# A nanobody against immunity protein 50, one side chain at a time

The target was immunity protein 50 of a polymorphic toxin system from Xanthomonadaceae. The site in question lay across several β-strands and their neighbouring loops, including part of the C-terminal stretch, and mixed hydrophobic side chains with polar and charged ones.

Target sequence: MISNSDAVTSIFGYWPDFADARLMSFDYSAKGVVTLELSYIDASAGKSAVVALLFTGVRDIQLGELASDNVLDRLDVADSTPLLVTLEPCIGLGGSFTCTAATVTGVVPNNSFKPNPLRGSA

The binder was a nanobody (VHH), which started as: EVQLVESGGGLVQPGGSLTLSCAASGFAFEYQRMAWYRQAPGKKRELVAGIDLLGDTDYMDSVKGRFTISRDNAKNSVYLQMNSLRAEDTAVYYCAAKEFVTGDYDYWGQGTLVTVSS

Predicted structure:
Amino acid sequence: MISNSDAVTSIFGYWPDFADARLMSFDYSAKGVVTLELSYIDASAGKSAVVALLFTGVRDIQLGELASDNVLDRLDVADSTPLLVTLEPCIGLGGSFTCTAATVTGVVPNNSFKPNPLRGSA
Amino acid sequence: EVQLVESGGGLVQPGGSLTLSCAASGFAFEYQRMAWYRQAPGKKRELVAGIDLLGDTDYMDSVKGRFTISRDNAKNSVYLQMNSLRAEDTAVYYCAAKEFVTGDYDYWGQGTLVTVSS
């Protein structure tokens, strides 16, 4: 079960499989934490959002093929103990890991989010 | 709506200490990436310290070892402990927040003035 999933379902009316989602950020911490930031579009409904997902208690990482562009075919979080997270790629990053918890930590609807790399301060 | 309110600024002698506080409301604070920025007159705003939702911190080089950023999720607050203050630390200090690693800081406080002078 994904905590705070209502933040996403309130936009789309369903929990998406994230087909054709662009991976805007992948972050791994040695503390056993993975963060994904995904840009997803439901073109038929005219809805879109950038979604931040936080995974904690992460183990058994089997991920590869990180590229300059990364596009998912599917993101799946299987309801097991531990949770199994599977990234099925169209392009780039794919594979799996397990985790003890999954949480939606941010949603920006209508794709107003614009990723810019931070510049060093003067 | 989202509000960030800084406090704790003031006049302090060189070598002194101050603690800045930023009280946040209107969002789920525990998921926010927080930062302190400062801006001296006639200069560009610069990142002083950041703290992410996991509690990992970063600092600009000139404040490392002197300043400490911390957060208290139970109080929806972020702090900047400033020790060994110098004249060049004089600035308006701003609290800022963002939800995404790759995004800009979208939420800003009004600022609190810190003056380091004899």

Residues are numbered sequentially along each chain, so the nanobody's numbers do not follow an antibody scheme. All the complexes were computer models, and every binding outcome was predicted from them rather than measured. Each round made one mutation in the baseline, meaning the best design up to that point. The starting design had no reliable placement on the target.

## The binder's CDR3 loop

Round 1 made E99Y in the third complementarity-determining region (CDR3), and predicted binding was reduced. A negatively charged side chain gave way to a neutral aromatic one. Neither version was placed reliably on the target, so no contact could explain the drop, and E99 stayed.

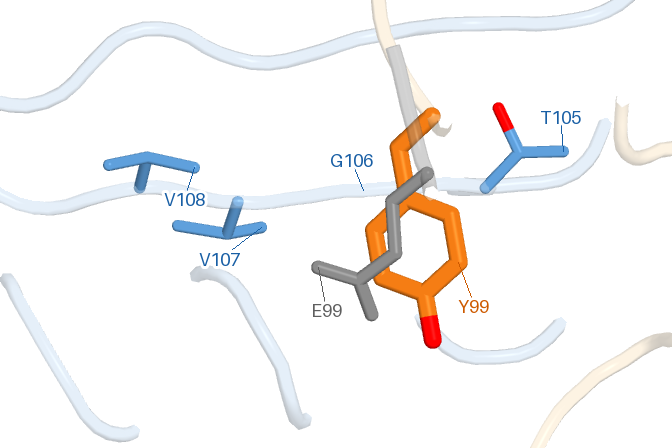
E99Y beside target T105, G106, V107 and V108, with the old side chain in gray, the new one in orange and target residues in blue. In every panel, a dashed line is a polar contact in that particular model; a bond that most other predictions lack is treated as absent in the text.

In round 2, V101H ranked lower than the baseline. Histidine put a polar ring where valine had offered a small, branched hydrocarbon. The binding geometry remained uncertain, and the mutation was dropped.

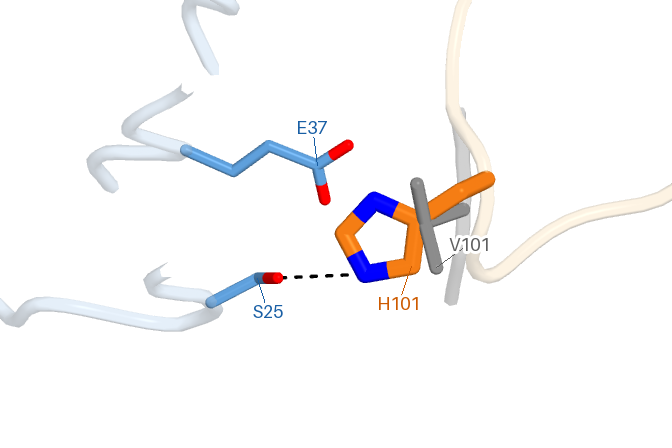
V101H shown with target S25 and E37.

Round 3 tried V101R at the same position, and computed binding went down. Arginine is long, flexible and positively charged, and can pair with acidic residues, but there was no dependable pose in which to identify such a partner.

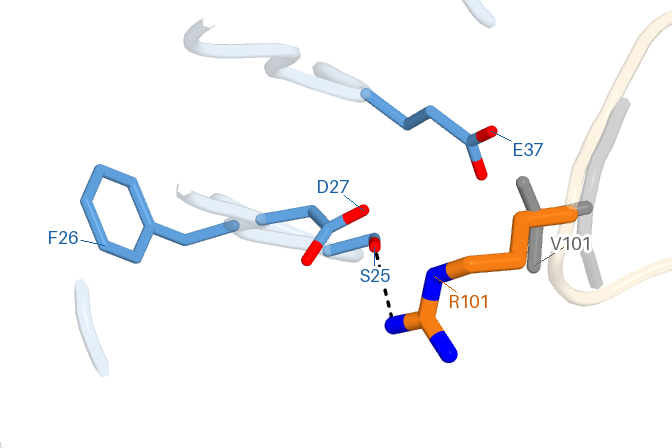
V101R shown with target S25, F26, D27 and E37.

With V101F in round 4, predicted affinity was lower. Phenylalanine kept the position hydrophobic while adding a large ring, and the complex was still poorly defined. Histidine, arginine and phenylalanine are all much bulkier than valine, which suggested a limit on size, though no contacts confirmed it. V101 was retained.

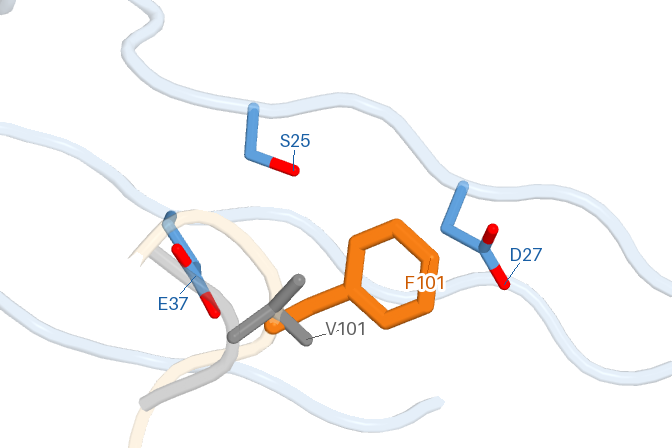
V101F alongside target S25, D27 and E37.

Round 5 introduced F100H, which ranked lower. The mutation preserved an aromatic ring but made it smaller and more polar. Lost hydrophobic surface was one possible cause, untestable without a settled pose, and the baseline kept F100.

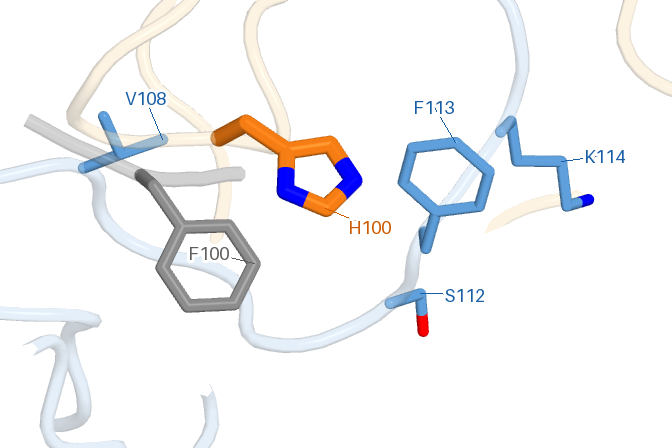
F100H with target V108, S112, F113 and K114, the old binder overlaid on the new pose.

G103Y followed in round 6, and predicted binding was reduced. Replacing glycine with tyrosine both adds bulk and narrows the shapes a backbone can adopt. The models were too uncertain to show whether either effect mattered, and glycine stayed.

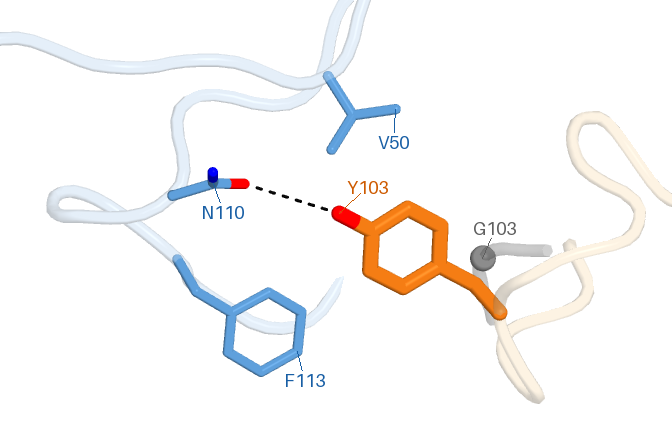
G103Y shown with target V50, N110 and F113.

## Side chains in CDR2 and CDR1

Round 7 made D56G in CDR2, and computed binding went down. This removed a carboxylate and gave the backbone more freedom. With the binder's position unresolved before and after, the loss could not be traced to a particular interaction. D56 was kept.

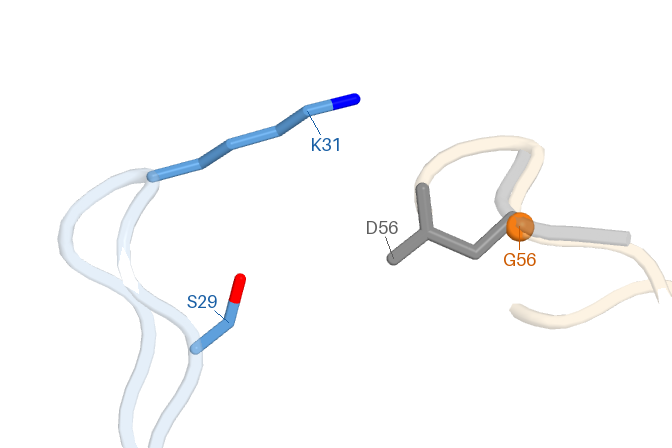
D56G alongside target S29 and K31.

In round 8, the CDR1 mutation Y31M gave a lower predicted affinity. A flexible, sulfur-containing chain replaced the rigid ring and its hydroxyl. Again there were no trustworthy contacts to compare, and the starting design remained the baseline.

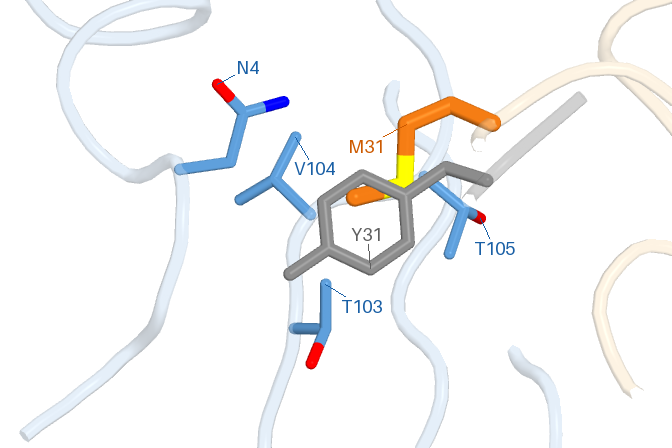
Y31M shown with target N4, T103, V104 and T105.

## The middle of CDR3

Round 9 tested G103I, and predicted binding was essentially unchanged. Isoleucine differs greatly from glycine, yet neither design found a well-defined position on the target. A tie between such uncertain complexes said little about what the position could accommodate, and the mutation was not carried forward.

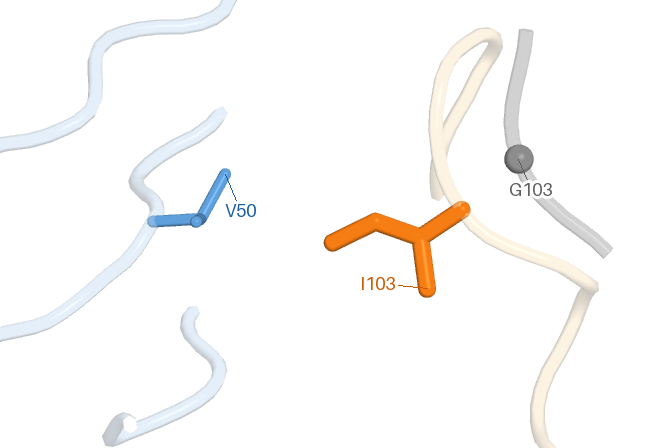
G103I with target V50, the old binder overlaid on the new pose.

Round 10 made T102S, and computed binding went up sharply. Whereas the threonine version could not be placed reliably, the serine version had an interpretable interface. Binder S102 hydrogen-bonded to target E37 through both its backbone and its side chain, and also formed a main-chain hydrogen bond with the backbone of target N116.

Serine is threonine without a methyl group, so it kept the hydroxyl while shedding a branch next to the backbone. A reasonable inference was that the methyl had crowded the site or disfavored the loop shape needed for these bonds. The T102S design became the baseline.

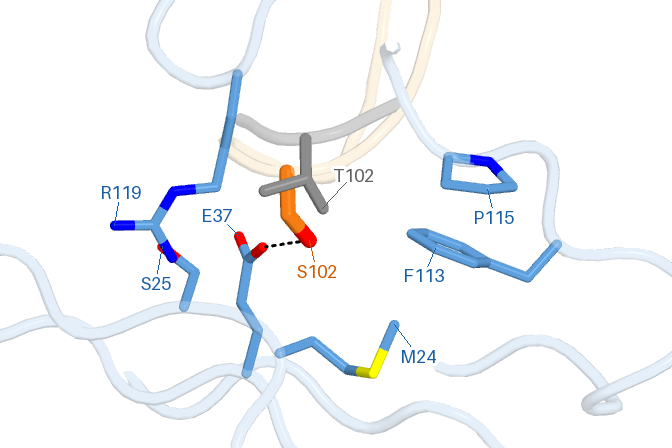
T102S among target M24, S25, E37, F113, P115 and R119.

In round 11, S102D ranked far lower than this new baseline. The defined pose was lost, and with it any evidence of the hydrogen bonds to target E37 and N116. A charged aspartate cannot donate a side-chain hydrogen bond as serine does, and it would probably have been repelled by E37. S102 stayed.

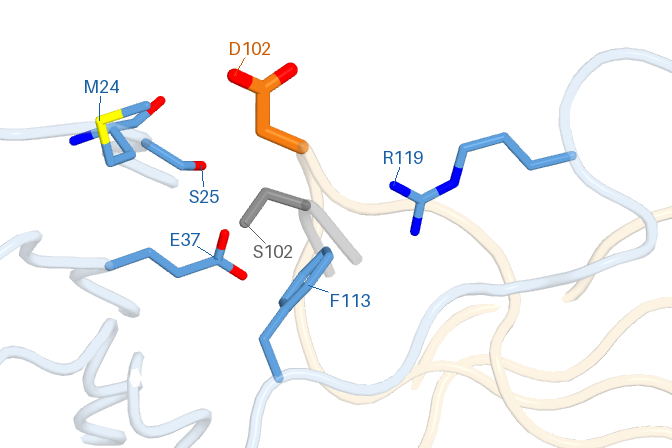
S102D shown with target M24, S25, E37, F113 and R119.

Round 12 tried S102N, and predicted affinity was much lower. Serine's hydrogen-bonded arrangement again gave way to an uncertain complex. Asparagine is neutral and can donate hydrogen bonds, so charge alone could not explain the pattern at this position. Threonine, aspartate and asparagine are all larger than serine, suggesting that the site suited a hydroxyl on the smallest possible support. Serine was kept.

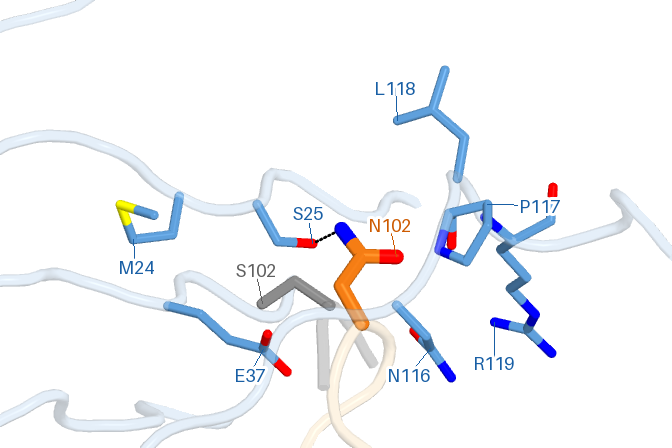
S102N shown with target M24, S25, E37, N116 and R119.

With V101I in round 13, predicted binding was improved. Valine had rested against target E37 and made a backbone hydrogen bond to it. Isoleucine preserved both interactions and also reached target D27 and T35. Its extra carbon probably filled space over the strands, where even polar residues offer carbon atoms to lie against. Unlike histidine, arginine and phenylalanine, it enlarged valine only modestly and kept its branching, although those residues had been tested before T102S. V101I joined T102S in the baseline.

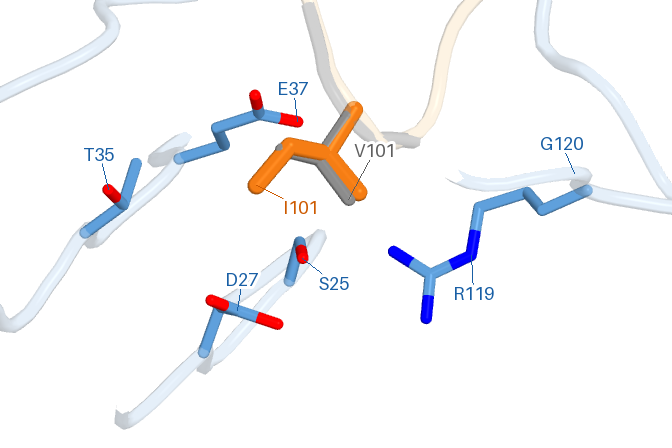
V101I among target S25, D27, T35, E37, R119 and G120.

## Contacts across the three CDRs

Round 14 made Y31N in CDR1, and computed binding stayed about level. Tyrosine had lain against target T103 and T105, whereas the smaller asparagine touched only T105. The contact with T103 therefore seemed to contribute little. These contacts did not explain why methionine had ranked lower in the starting design. With no clear gain, Y31 remained.

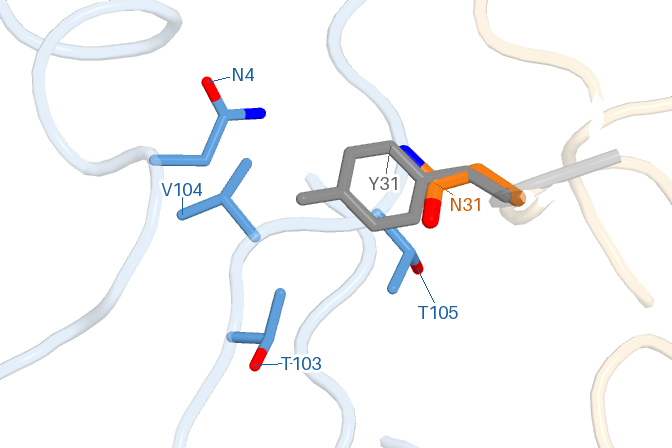
Y31N alongside target N4, T103, V104 and T105.

In round 15, G103S in CDR3 greatly reduced predicted binding. Glycine had only grazed target F113, K114, P115 and N116, yet with serine the binder could no longer be placed with confidence. Such light contacts did not account for so large a change. Glycine may have allowed a backbone conformation or a close approach that a side chain hindered. That reading fitted the drop with tyrosine, while isoleucine's tie had come in a design with no defined pose to lose. G103 was retained.

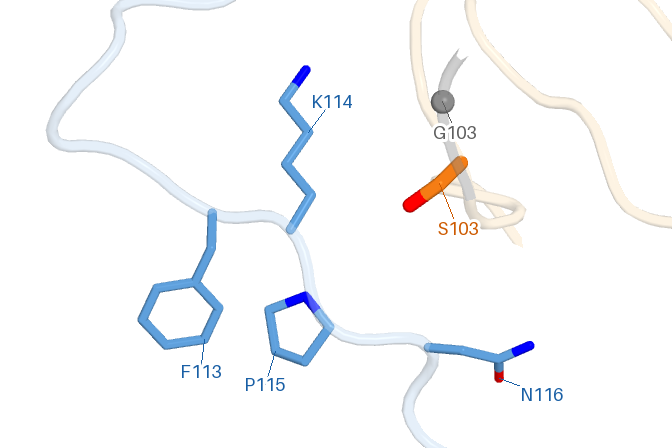
G103S beside target F113, K114, P115 and N116.

Round 16 made L54I in the binder's CDR2, and predicted affinity was higher. Leucine and isoleucine both sat against target V33, so the gain did not come with a new partner. The two residues have the same size but branch at different carbons, and isoleucine may have fitted the valine more closely or steadied the loop. The mutation was carried forward.

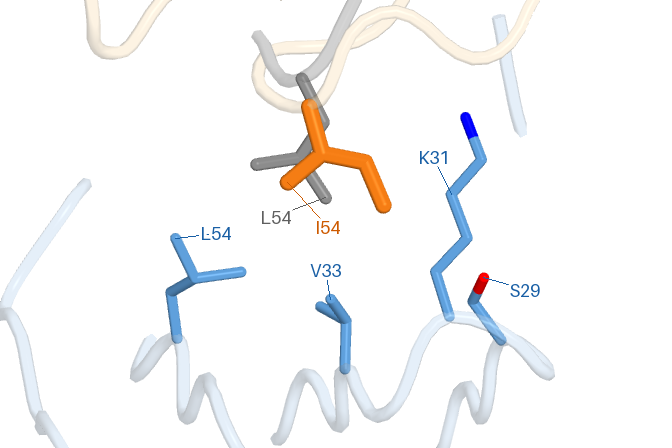
Binder mutation L54I shown with the target's S29, K31, V33 and L54.

## The whole interface

The best design combined L54I, V101I and T102S, and it ranked far higher than the start. Its modelled interface was only moderately confident, so the individual contacts carried some doubt.

Final sequence: EVQLVESGGGLVQPGGSLTLSCAASGFAFEYQRMAWYRQAPGKKRELVAGIDLIGDTDYMDSVKGRFTISRDNAKNSVYLQMNSLRAEDTAVYYCAAKEFISGDYDYWGQGTLVTVSS

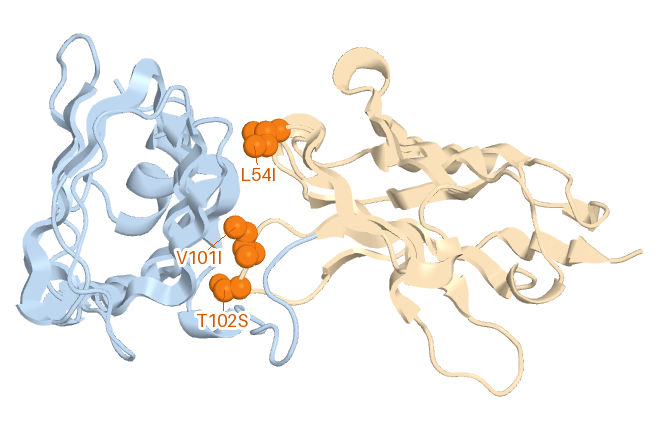
The whole final complex, with the target in pale blue, the binder in pale orange and the side chains changed by L54I/V101I/T102S as orange spheres.

## What the target's strands and loops favored

In the final model, CDR3 carried most of the interface. Binder I101 and S102 both hydrogen-bonded to target E37, while S102 also touched target M24 and bonded to the backbone of N116. Binder F100 lay in a largely hydrophobic patch formed by target V50, V51, A52, G106, V107, V108 and F113, together with E37, which in hindsight may explain why histidine ranked lower there. On either side, binder E99 rested against target G106, and binder D104, which was never mutated, engaged target K114 through a salt bridge and a main-chain hydrogen bond.

The other loops widened the footprint. In CDR2, binder L53 met target L54 and T105, and binder I54 met target V33. Binder D56 formed a hydrogen bond with target S29 and a salt bridge with target K31, chemistry that a glycine could not have fully replaced. In CDR1, binder Y31 covered target T103 and T105, although asparagine ranked about as well.

The predictions thus favored a binder with serine at 102 facing target E37, a hydrophobic aromatic ring at 100, isoleucine at 101 and 54, and glycine at 103. They also supported keeping E99, and the model placed acidic residues at 56 and 104 opposite the target's lysines. They disfavored rings or a long, charged chain at 101, methionine at 31, any of the larger residues tried at 102, and even a small side chain at 103 once the loop had a defined pose. Every predicted gain came from adding, removing or moving a single methyl group, so the models favored keeping each position's chemistry while refining its shape.